# A nanobody against a homeobox protein from Zophobas morio

## The starting design and its site

Our starting design was a nanobody of 114 residues, set against a homeobox domain-containing protein from Zophobas morio, or possibly just one domain of it. All structures and effects on binding here were computed, and none was tested by experiment.

The target: MWSTPERQTARRVLGNFIKNHTAPSEEECRNILLQEPCLKNRTPLQLKAWAYNQIKNVYYRKGPQQRKRWTTPEKAIVRNVFSNYINQKTYPSSEECRRVLELNPELQGRTVPQIKSFLQHAATKH

The starting nanobody: DVQLQESGGGLVQAGGSLRLSCAASGSVDSFSIMGWWRQAPGKEREFVARIINNHMISLADSVKGRFTISIDSAENTLALQMNRLKPEDTAVYYCFAFDGRVYWGQGTQVTVSS

The predicted pose of the binder on its target:
Amino acid sequence: MWSTPERQTARRVLGNFIKNHTAPSEEECRNILLQEPCLKNRTPLQLKAWAYNQIKNVYYRKGPQQRKRWTTPEKAIVRNVFSNYINQKTYPSSEECRRVLELNPELQGRTVPQIKSFLQHAATKH
Amino acid sequence: DVQLQESGGGLVQAGGSLRLSCAASGSVDSFSIMGWWRQAPGKEREFVARIINNHMISLADSVKGRFTISIDSAENTLALQMNRLKPEDTAVYYCFAFDGRVYWGQGTQVTVSS
Repeated sequence: MWSTPERQTARRVLGNFIKNHTAPSEEECRNILLQEPCLKNRTPLQLKAWAYNQIKNVYYRKGPQQRKRWTTPEKAIVRNVFSNYINQKTYPSSEECRRVLELNPELQGRTVPQIKSFLQHAATKH
Repeated sequence: DVQLQESGGGLVQAGGSLRLSCAASGSVDSFSIMGWWRQAPGKEREFVARIINNHMISLADSVKGRFTISIDSAENTLALQMNRLKPEDTAVYYCFAFDGRVYWGQGTQVTVSS
């Protein structure tokens, strides 16, 4: 169980990683642990796992997810970018979905699960 | 494995124009998304423009009407034509491409003097 000082320290030093939805590398975790006495009893793998869980929790806690109809621009982007997946009835990885969300401002507010659900329904129309 | 190299940056007076180019080591037609982000000193990276499958264009509101994005398949480059430049456009401009993975260039400095 992580102590309150440990959690506060981890939030401070990992904040940019969590904000940017990017897990720290093992080397980055080692460097952080060398510089933070409060975390001296932790391993790089423990810090990386903690960061990953915070990244997941930030995704899940972004306000109540409302049912939103897909707009025409949103549909066009997802169909165009992922057309090969739709045609082959396969799915992009979560990482691919995250990159597409980051690279297309029209998809601001969409989530990885929403993209995957959209693609599942688009593939069944064929 | 994919390498992106920006060029065309420099110093220009406000109201002037620059054309940035991004050369790709692989075919530009192999990327489903290409585009540009920028980062001013002390700020987070900011979206500028992207093009999907060589035809679906999006531009940031701050650059609409002034910037144009295009792909030249013959020269195997992505371009950003920047007109009516403002001091606020001063930043390092990064080319990106996506084929399932994201690739970034090293960036080119654009400085707009008043």

I number each chain sequentially, without an antibody scheme.

The nanobody sat across helical stretches of the target and an adjoining loop. In its CDR2, R50 formed a hydrogen bond to target N104 and a salt bridge with target E106, which also took a hydrogen bond from binder S58. Binder I52 lay against target I77 and V81, binder M56 covered target A76, I77 and N80, and binder N53 bonded to the backbone of that N80.

From CDR1, I33 reached target V81 and L103, while framework residue F47 rested on target P105. In CDR3, F96 met target L103, F98 spanned target R99, V100 and L103, and V102 leaned on target R99.

Each variant was made from the best design so far, which I call the working design, and compared with it.

## CDR2 and CDR3

The first variant combined R to G at position 50 with F to W at position 96. Its predicted affinity, set against the starting design, came out far behind. Glycine had no side chain to replace the arginine's bonds to target N104 and E106, and tryptophan put a larger ring where phenylalanine had met target L103. No reliable placement of the binder emerged, and the two effects could not be separated.

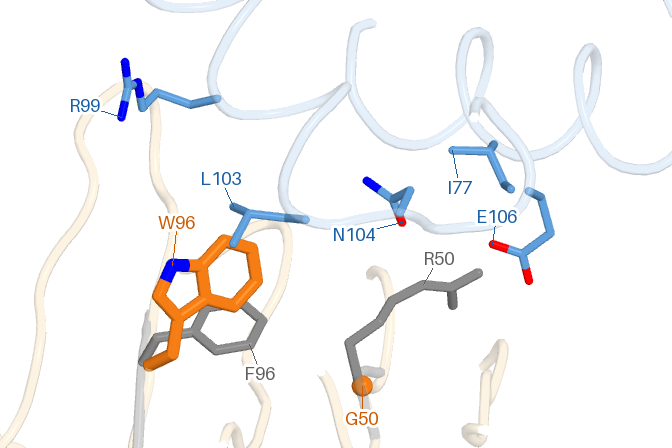
R to G at position 50 and F to W at position 96, laid onto the earlier pose, with old side chains gray, new ones orange, and target residues including L103, N104 and E106 blue. The close-ups each come from a single predicted structure, whose polar contacts are dashed; the description keeps to bonds found in a majority of the models.

Next came R to F at position 50 with N to S at position 53: by prediction, a much worse binder. Phenylalanine offered bulk but no charge for target E106, and serine may have been too short to reach the backbone of target N80. These were only chemical inferences, since the modeled complex was too uncertain to read.

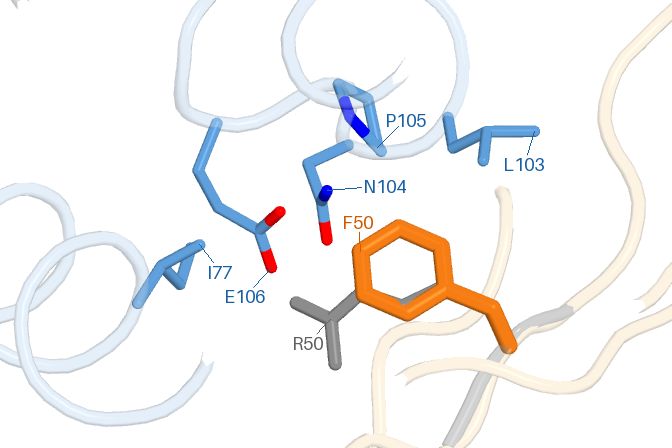
R to F at position 50, laid onto the earlier pose near target N104, P105 and E106.

N to R at position 53, together with G to Q at position 100, left the predicted hold on the target tighter. Binder R53 kept the hydrogen bond to the backbone of target N80. In CDR3, glycine had only grazed target E96, whereas glutamine settled against it. That added contact was a plausible source of the gain, though either mutation could have contributed. Both entered the working design.

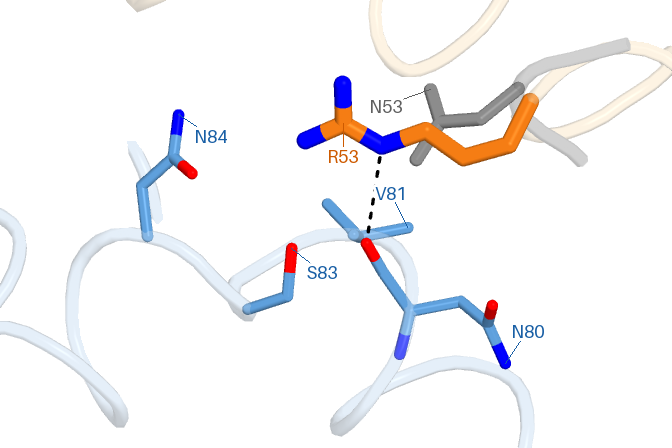
N to R at position 53, with target N80, V81, S83 and N84.

With I to P at position 52, computed binding deteriorated sharply. The isoleucine had covered a hydrophobic patch formed by target I77 and V81, and with proline the binder found no convincing position. Proline's shorter reach and constrained backbone may have cost both that packing and the shape of CDR2.

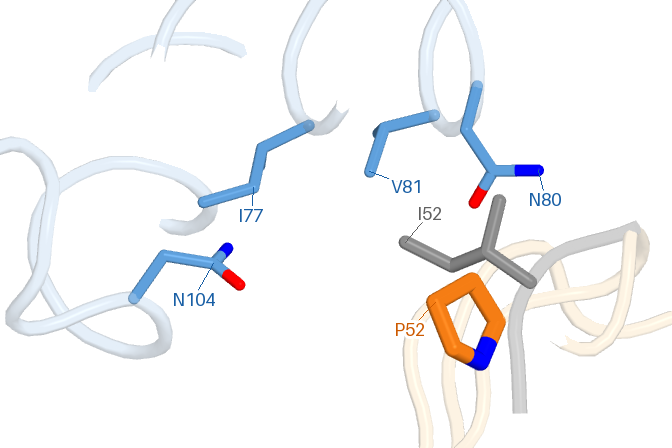
I to P at position 52, with target I77, N80, V81 and N104.

The variant with M to A at position 56 and Q to R at position 100 was expected to bind far more weakly than the working design. Alanine probably could not cover target A76, I77 and N80 as methionine had. Arginine might have seemed a good partner for target E96, where the glutamine had rested, but there was no trustworthy structure in which to check.

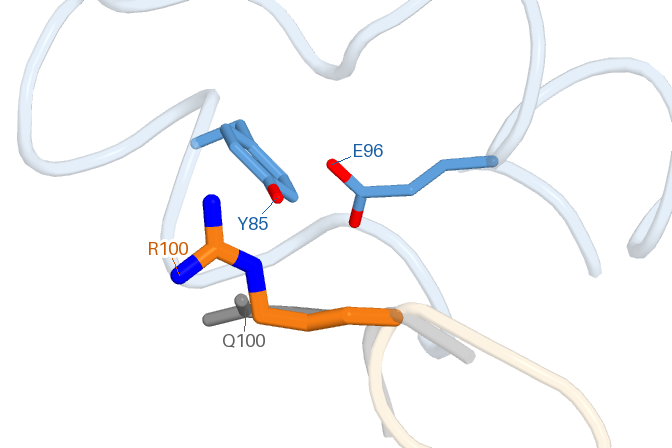
Q to R at position 100, with target Y85 and E96.

## CDR1 and CDR2

Due to S to V at position 32, the modeled interaction was reinforced. Both side chains lay against target V81, so the contacts alone did not explain the gain. Presumably a branched hydrocarbon suited that nonpolar neighbor better than a hydroxyl did. V32 was carried forward.

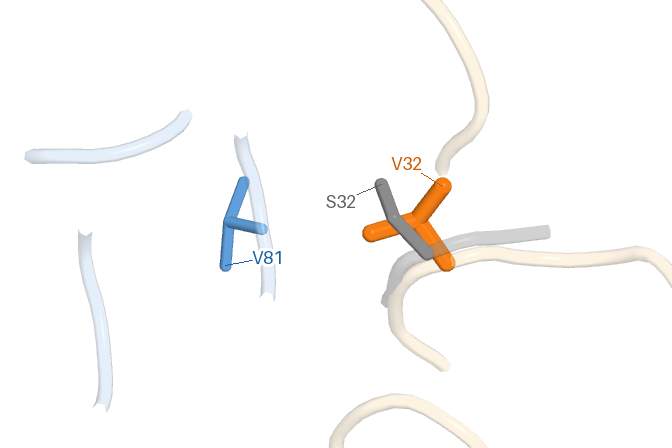
S to V at position 32, beside target V81.

For R to L at position 50 with S to K at position 58, predicted affinity fell well behind the working design. Both original residues had bonded to target E106, and the arginine to target N104 as well. The variant could not be placed with any certainty, which suggested that a positive charge at position 58 was no substitute for the original arrangement.

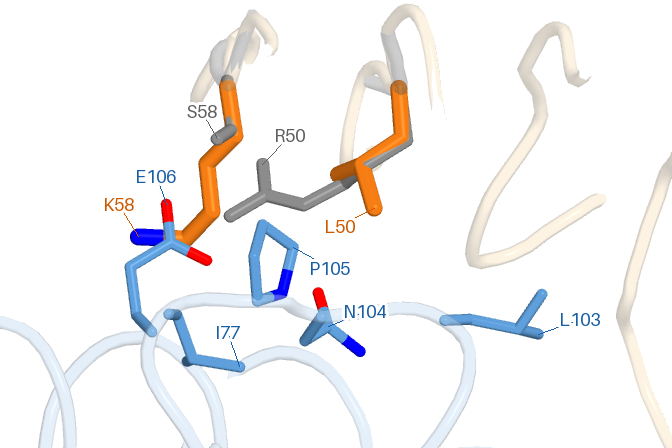
R to L at position 50 and S to K at position 58, laid onto the earlier pose near target I77, N104 and E106.

Then came R to S at position 50 alone: probably a far worse binder, according to the prediction. Serine kept no lasting contact with the target, and the nanobody sat differently. This isolated the arginine, and implied that its bonds to target N104 and E106 helped to orient the whole binder.

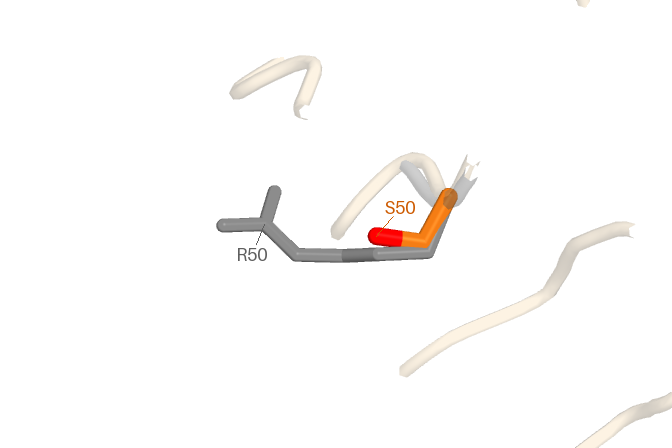
R to S at position 50, with the old binder laid onto the new pose and no target residue near enough to draw.

I to W at position 52 with Q to I at position 100 left the computed grip much looser. No dependable binding geometry emerged. Tryptophan may have been too large for the spot on target I77 and V81, while isoleucine removed a polar group from beside target E96. Either could have been responsible.

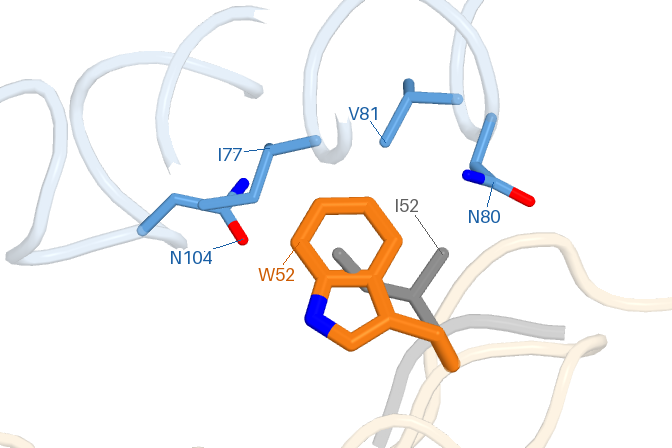
I to W at position 52, laid onto the earlier pose near target I77, N80, V81 and N104.

With S to F at position 58, predicted binding improved. The serine's hydrogen bond to target E106 disappeared, but the ring lay against both that residue and target I77. Elsewhere, binder R53 gained packing on target N80, and binder V102 reached target L103 as binder I33 lost it. The broader contact apparently outweighed the hydrogen bond, perhaps because the glutamate still had binder R50 as a partner. F58 joined the working design.

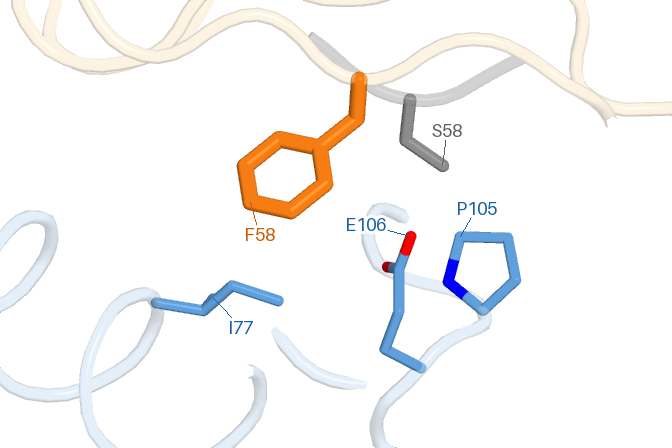
S to F at position 58, with target I77, P105 and E106.

## Around target R99 and E106

The variant with D to S at position 29 and V to D at position 102 was expected to bind more strongly than the working design. Binder position 29 had no persistent target contact before or after. At position 102, aspartate gave up the valine's contact with target L103, but stayed against target R99 and added a salt bridge to it. Binder I33 traded target V81 for L103, and binder F47 left target P105. The new charge pair was the likelier explanation, although it was not isolated. Both mutations were kept.

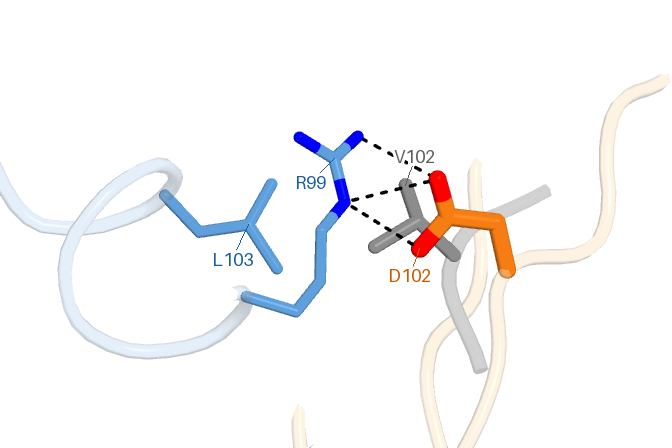
V to D at position 102, with target R99 and L103.

Due to R to K at position 50 and F to L at position 58, the predicted interaction was severely undermined. Lysine preserved the polar contacts that arginine had by then: hydrogen bonds to target N104 and the L103 backbone, and the salt bridge with target E106. Binder R53 even gained hydrogen bonds to target S83 and N84. But lysine did not pack against target N104, and leucine kept target I77 while losing E106. Close fit therefore seemed to matter even with the polar bonds intact, though the loss could not be assigned to either mutation.

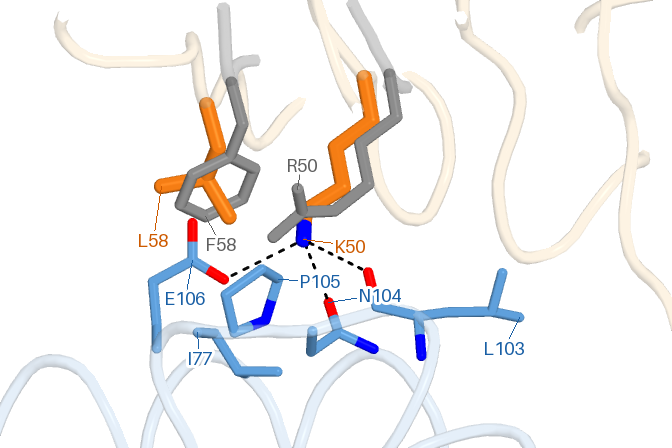
R to K at position 50 and F to L at position 58, with target I77, L103, N104 and E106.

With F to V at position 58 and F to P at position 98, computed affinity came out far behind. The first ring had bridged target I77 and E106, and the second had spread over target E96, R99, V100 and L103. Smaller side chains probably covered less, and proline may have distorted CDR3, but no credible complex was available to show it.

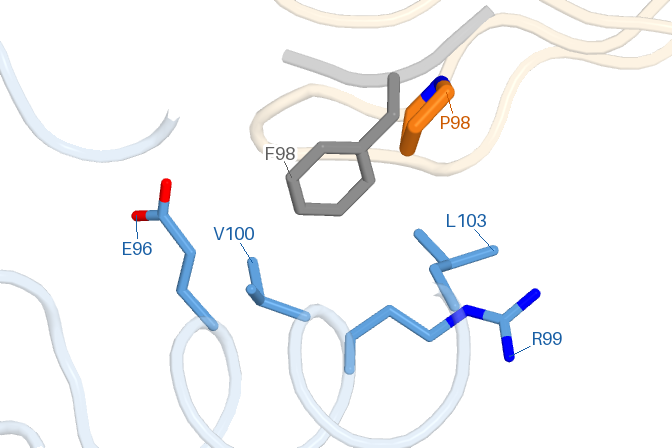
F to P at position 98, laid onto the earlier pose near target E96, R99, V100 and L103.

## Around target N80 and L103

Next was R to K at position 53 with F to H at position 98: a worse binder, as modeled. Lysine still touched target N80 but lacked the arginine's hydrogen bonds to the backbone of target N80 and V81. Histidine stayed on target L103 and bonded to target E96, while losing target R99 and V100. The new hydrogen bond apparently did not repay the combined losses.

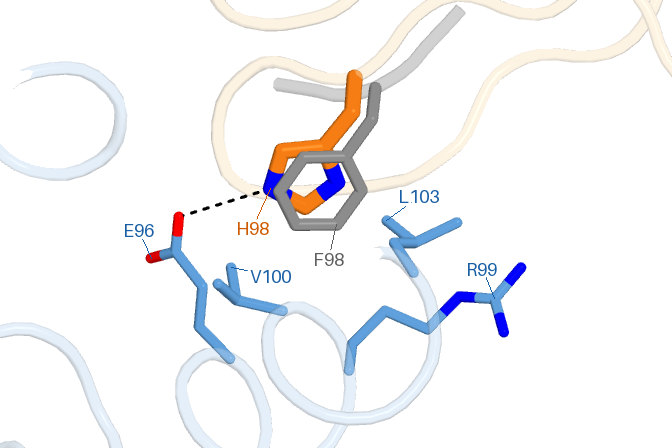
F to H at position 98, with target E96, R99, V100 and L103.

R to N at position 53 with F to H at position 58 left the predicted hold much looser. Asparagine, the starting residue, still packed and bonded at target N80, but missed the backbone of target V81. Histidine retained target I77 and lost E106. Shorter reach at one site and a smaller, more polar ring at the other could both have contributed, though these modest changes did not fully explain so large a drop.

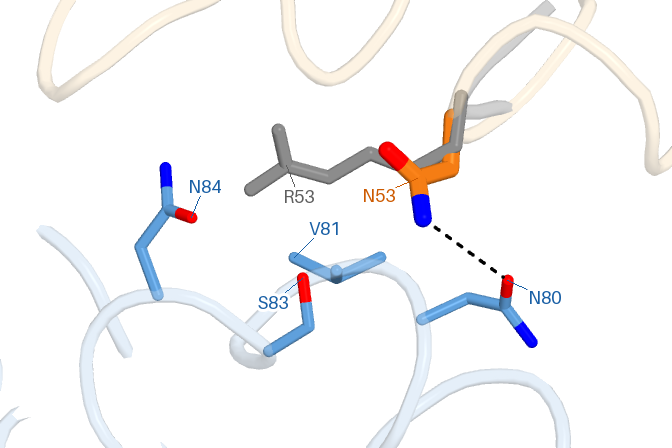
R to N at position 53, with target N80, V81, S83 and N84.

With R to Q at position 50, modeled binding deteriorated greatly. Glutamine could in principle have bonded to target N104 or the L103 backbone, but it was shorter than arginine and had no charge for target E106. The binder lacked a well-defined position, again suggesting that R50 served as an anchor.

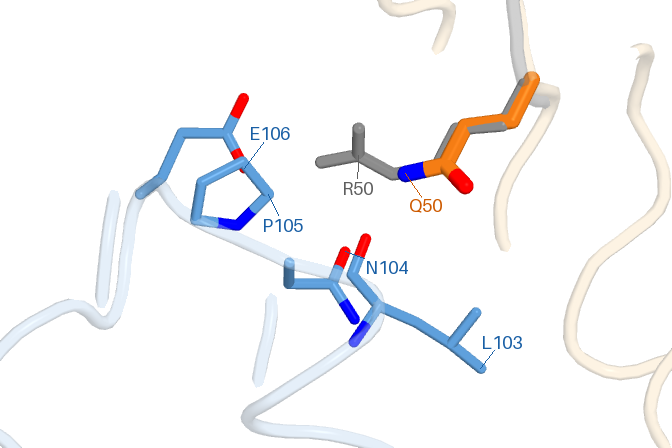
R to Q at position 50, laid onto the earlier pose near target L103, N104, P105 and E106.

The variant with I to T at position 33 was expected to bind more weakly than the working design. Isoleucine had rested on target L103, whereas threonine made no consistent contact. A smaller, more polar side chain was presumably a poorer match for that leucine.

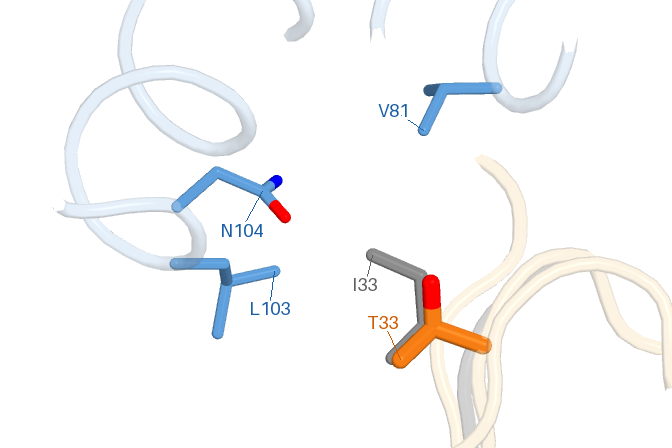
I to T at position 33, with target V81, L103 and N104.

Due to F to L at position 58 and D to I at position 102, the computed interaction was badly undermined. Leucine touched target P105 and E106 but left I77. Isoleucine lay against target R99 and L103, without the salt bridge. Binder I33 and F47 regained target V81 and P105 respectively, while packing was lost between binder W37 and target L103, binder R50 and target N104, and binder R53 and target N80. The new nonpolar contacts seemingly could not offset the missing ring and charge.

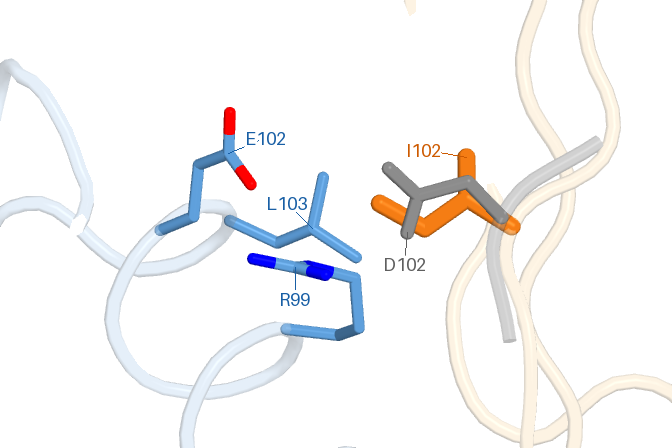
D to I at position 102, with the old binder laid onto the new pose near target R99, E102 and L103.

For F to N at position 98, predicted affinity came out behind the working design. Asparagine kept target L103 but no longer reached target E96, R99 or V100. Made alone, this mutation supported the idea that the broad face of the ring was useful here.

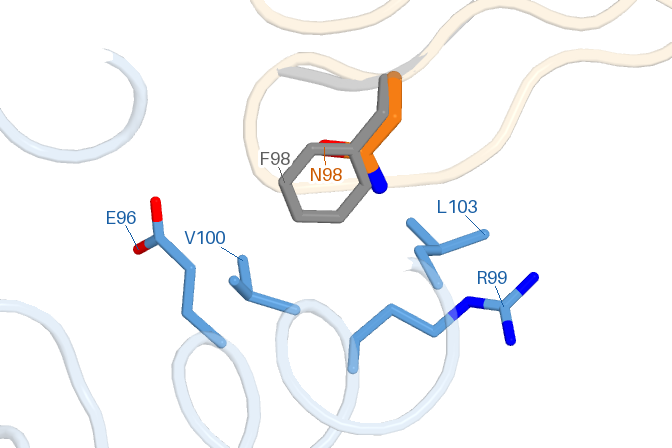
F to N at position 98, with target E96, R99, V100 and L103.

## The whole interface

The best design overall was the working design that emerged with D to S at position 29 and V to D at position 102. It also carried V32, R53, F58 and Q100. It was predicted to bind far better than the start, with a confidently modeled interface.

Its sequence: DVQLQESGGGLVQAGGSLRLSCAASGSVSSFVIMGWWRQAPGKEREFVARIIRNHMIFLADSVKGRFTISIDSAENTLALQMNRLKPEDTAVYYCFAFDQRDYWGQGTQVTVSS

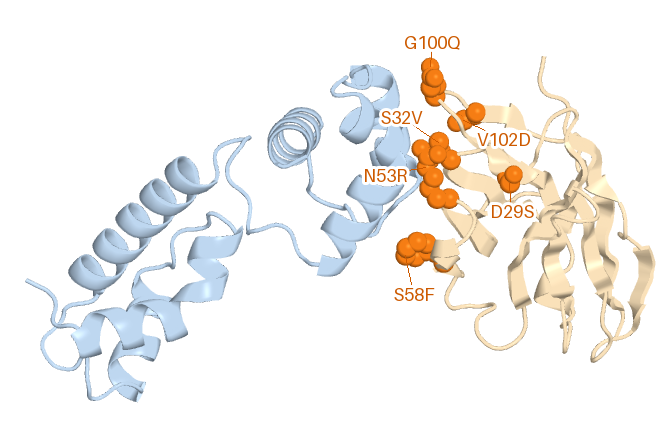
The whole final complex, with the target pale blue, the binder pale orange, and side chains that differ from the start as orange spheres.

So what did this target want from a binder? At the target's L103, N104 and E106, the predictions favored arginine at binder position 50, combining charge, hydrogen bonds and packing. Every variant that replaced it fared far worse, including serine and glutamine on their own. Beside it, they favored phenylalanine at position 58, spanning target I77 and E106.

Along the target helix from A76 to V81, they favored nonpolar binder side chains: valine at 32, isoleucine at 52 and, less certainly, methionine at 56. Around target L103, they favored binder I33 and F98, with binder W37 and F96 also lining the site. The polar choices were arginine at 53 for the backbone of target N80 and V81, glutamine at 100 against target E96, and aspartate at 102 for target R99, each supported only by paired mutations.

The predictions argued against proline at binder position 52 and smaller polar residues at 33 or 98. From paired mutations only, they also cautioned against tryptophan at 52, alanine at 56, proline at 98, and giving up the phenylalanine at 58 or the negative charge at 102.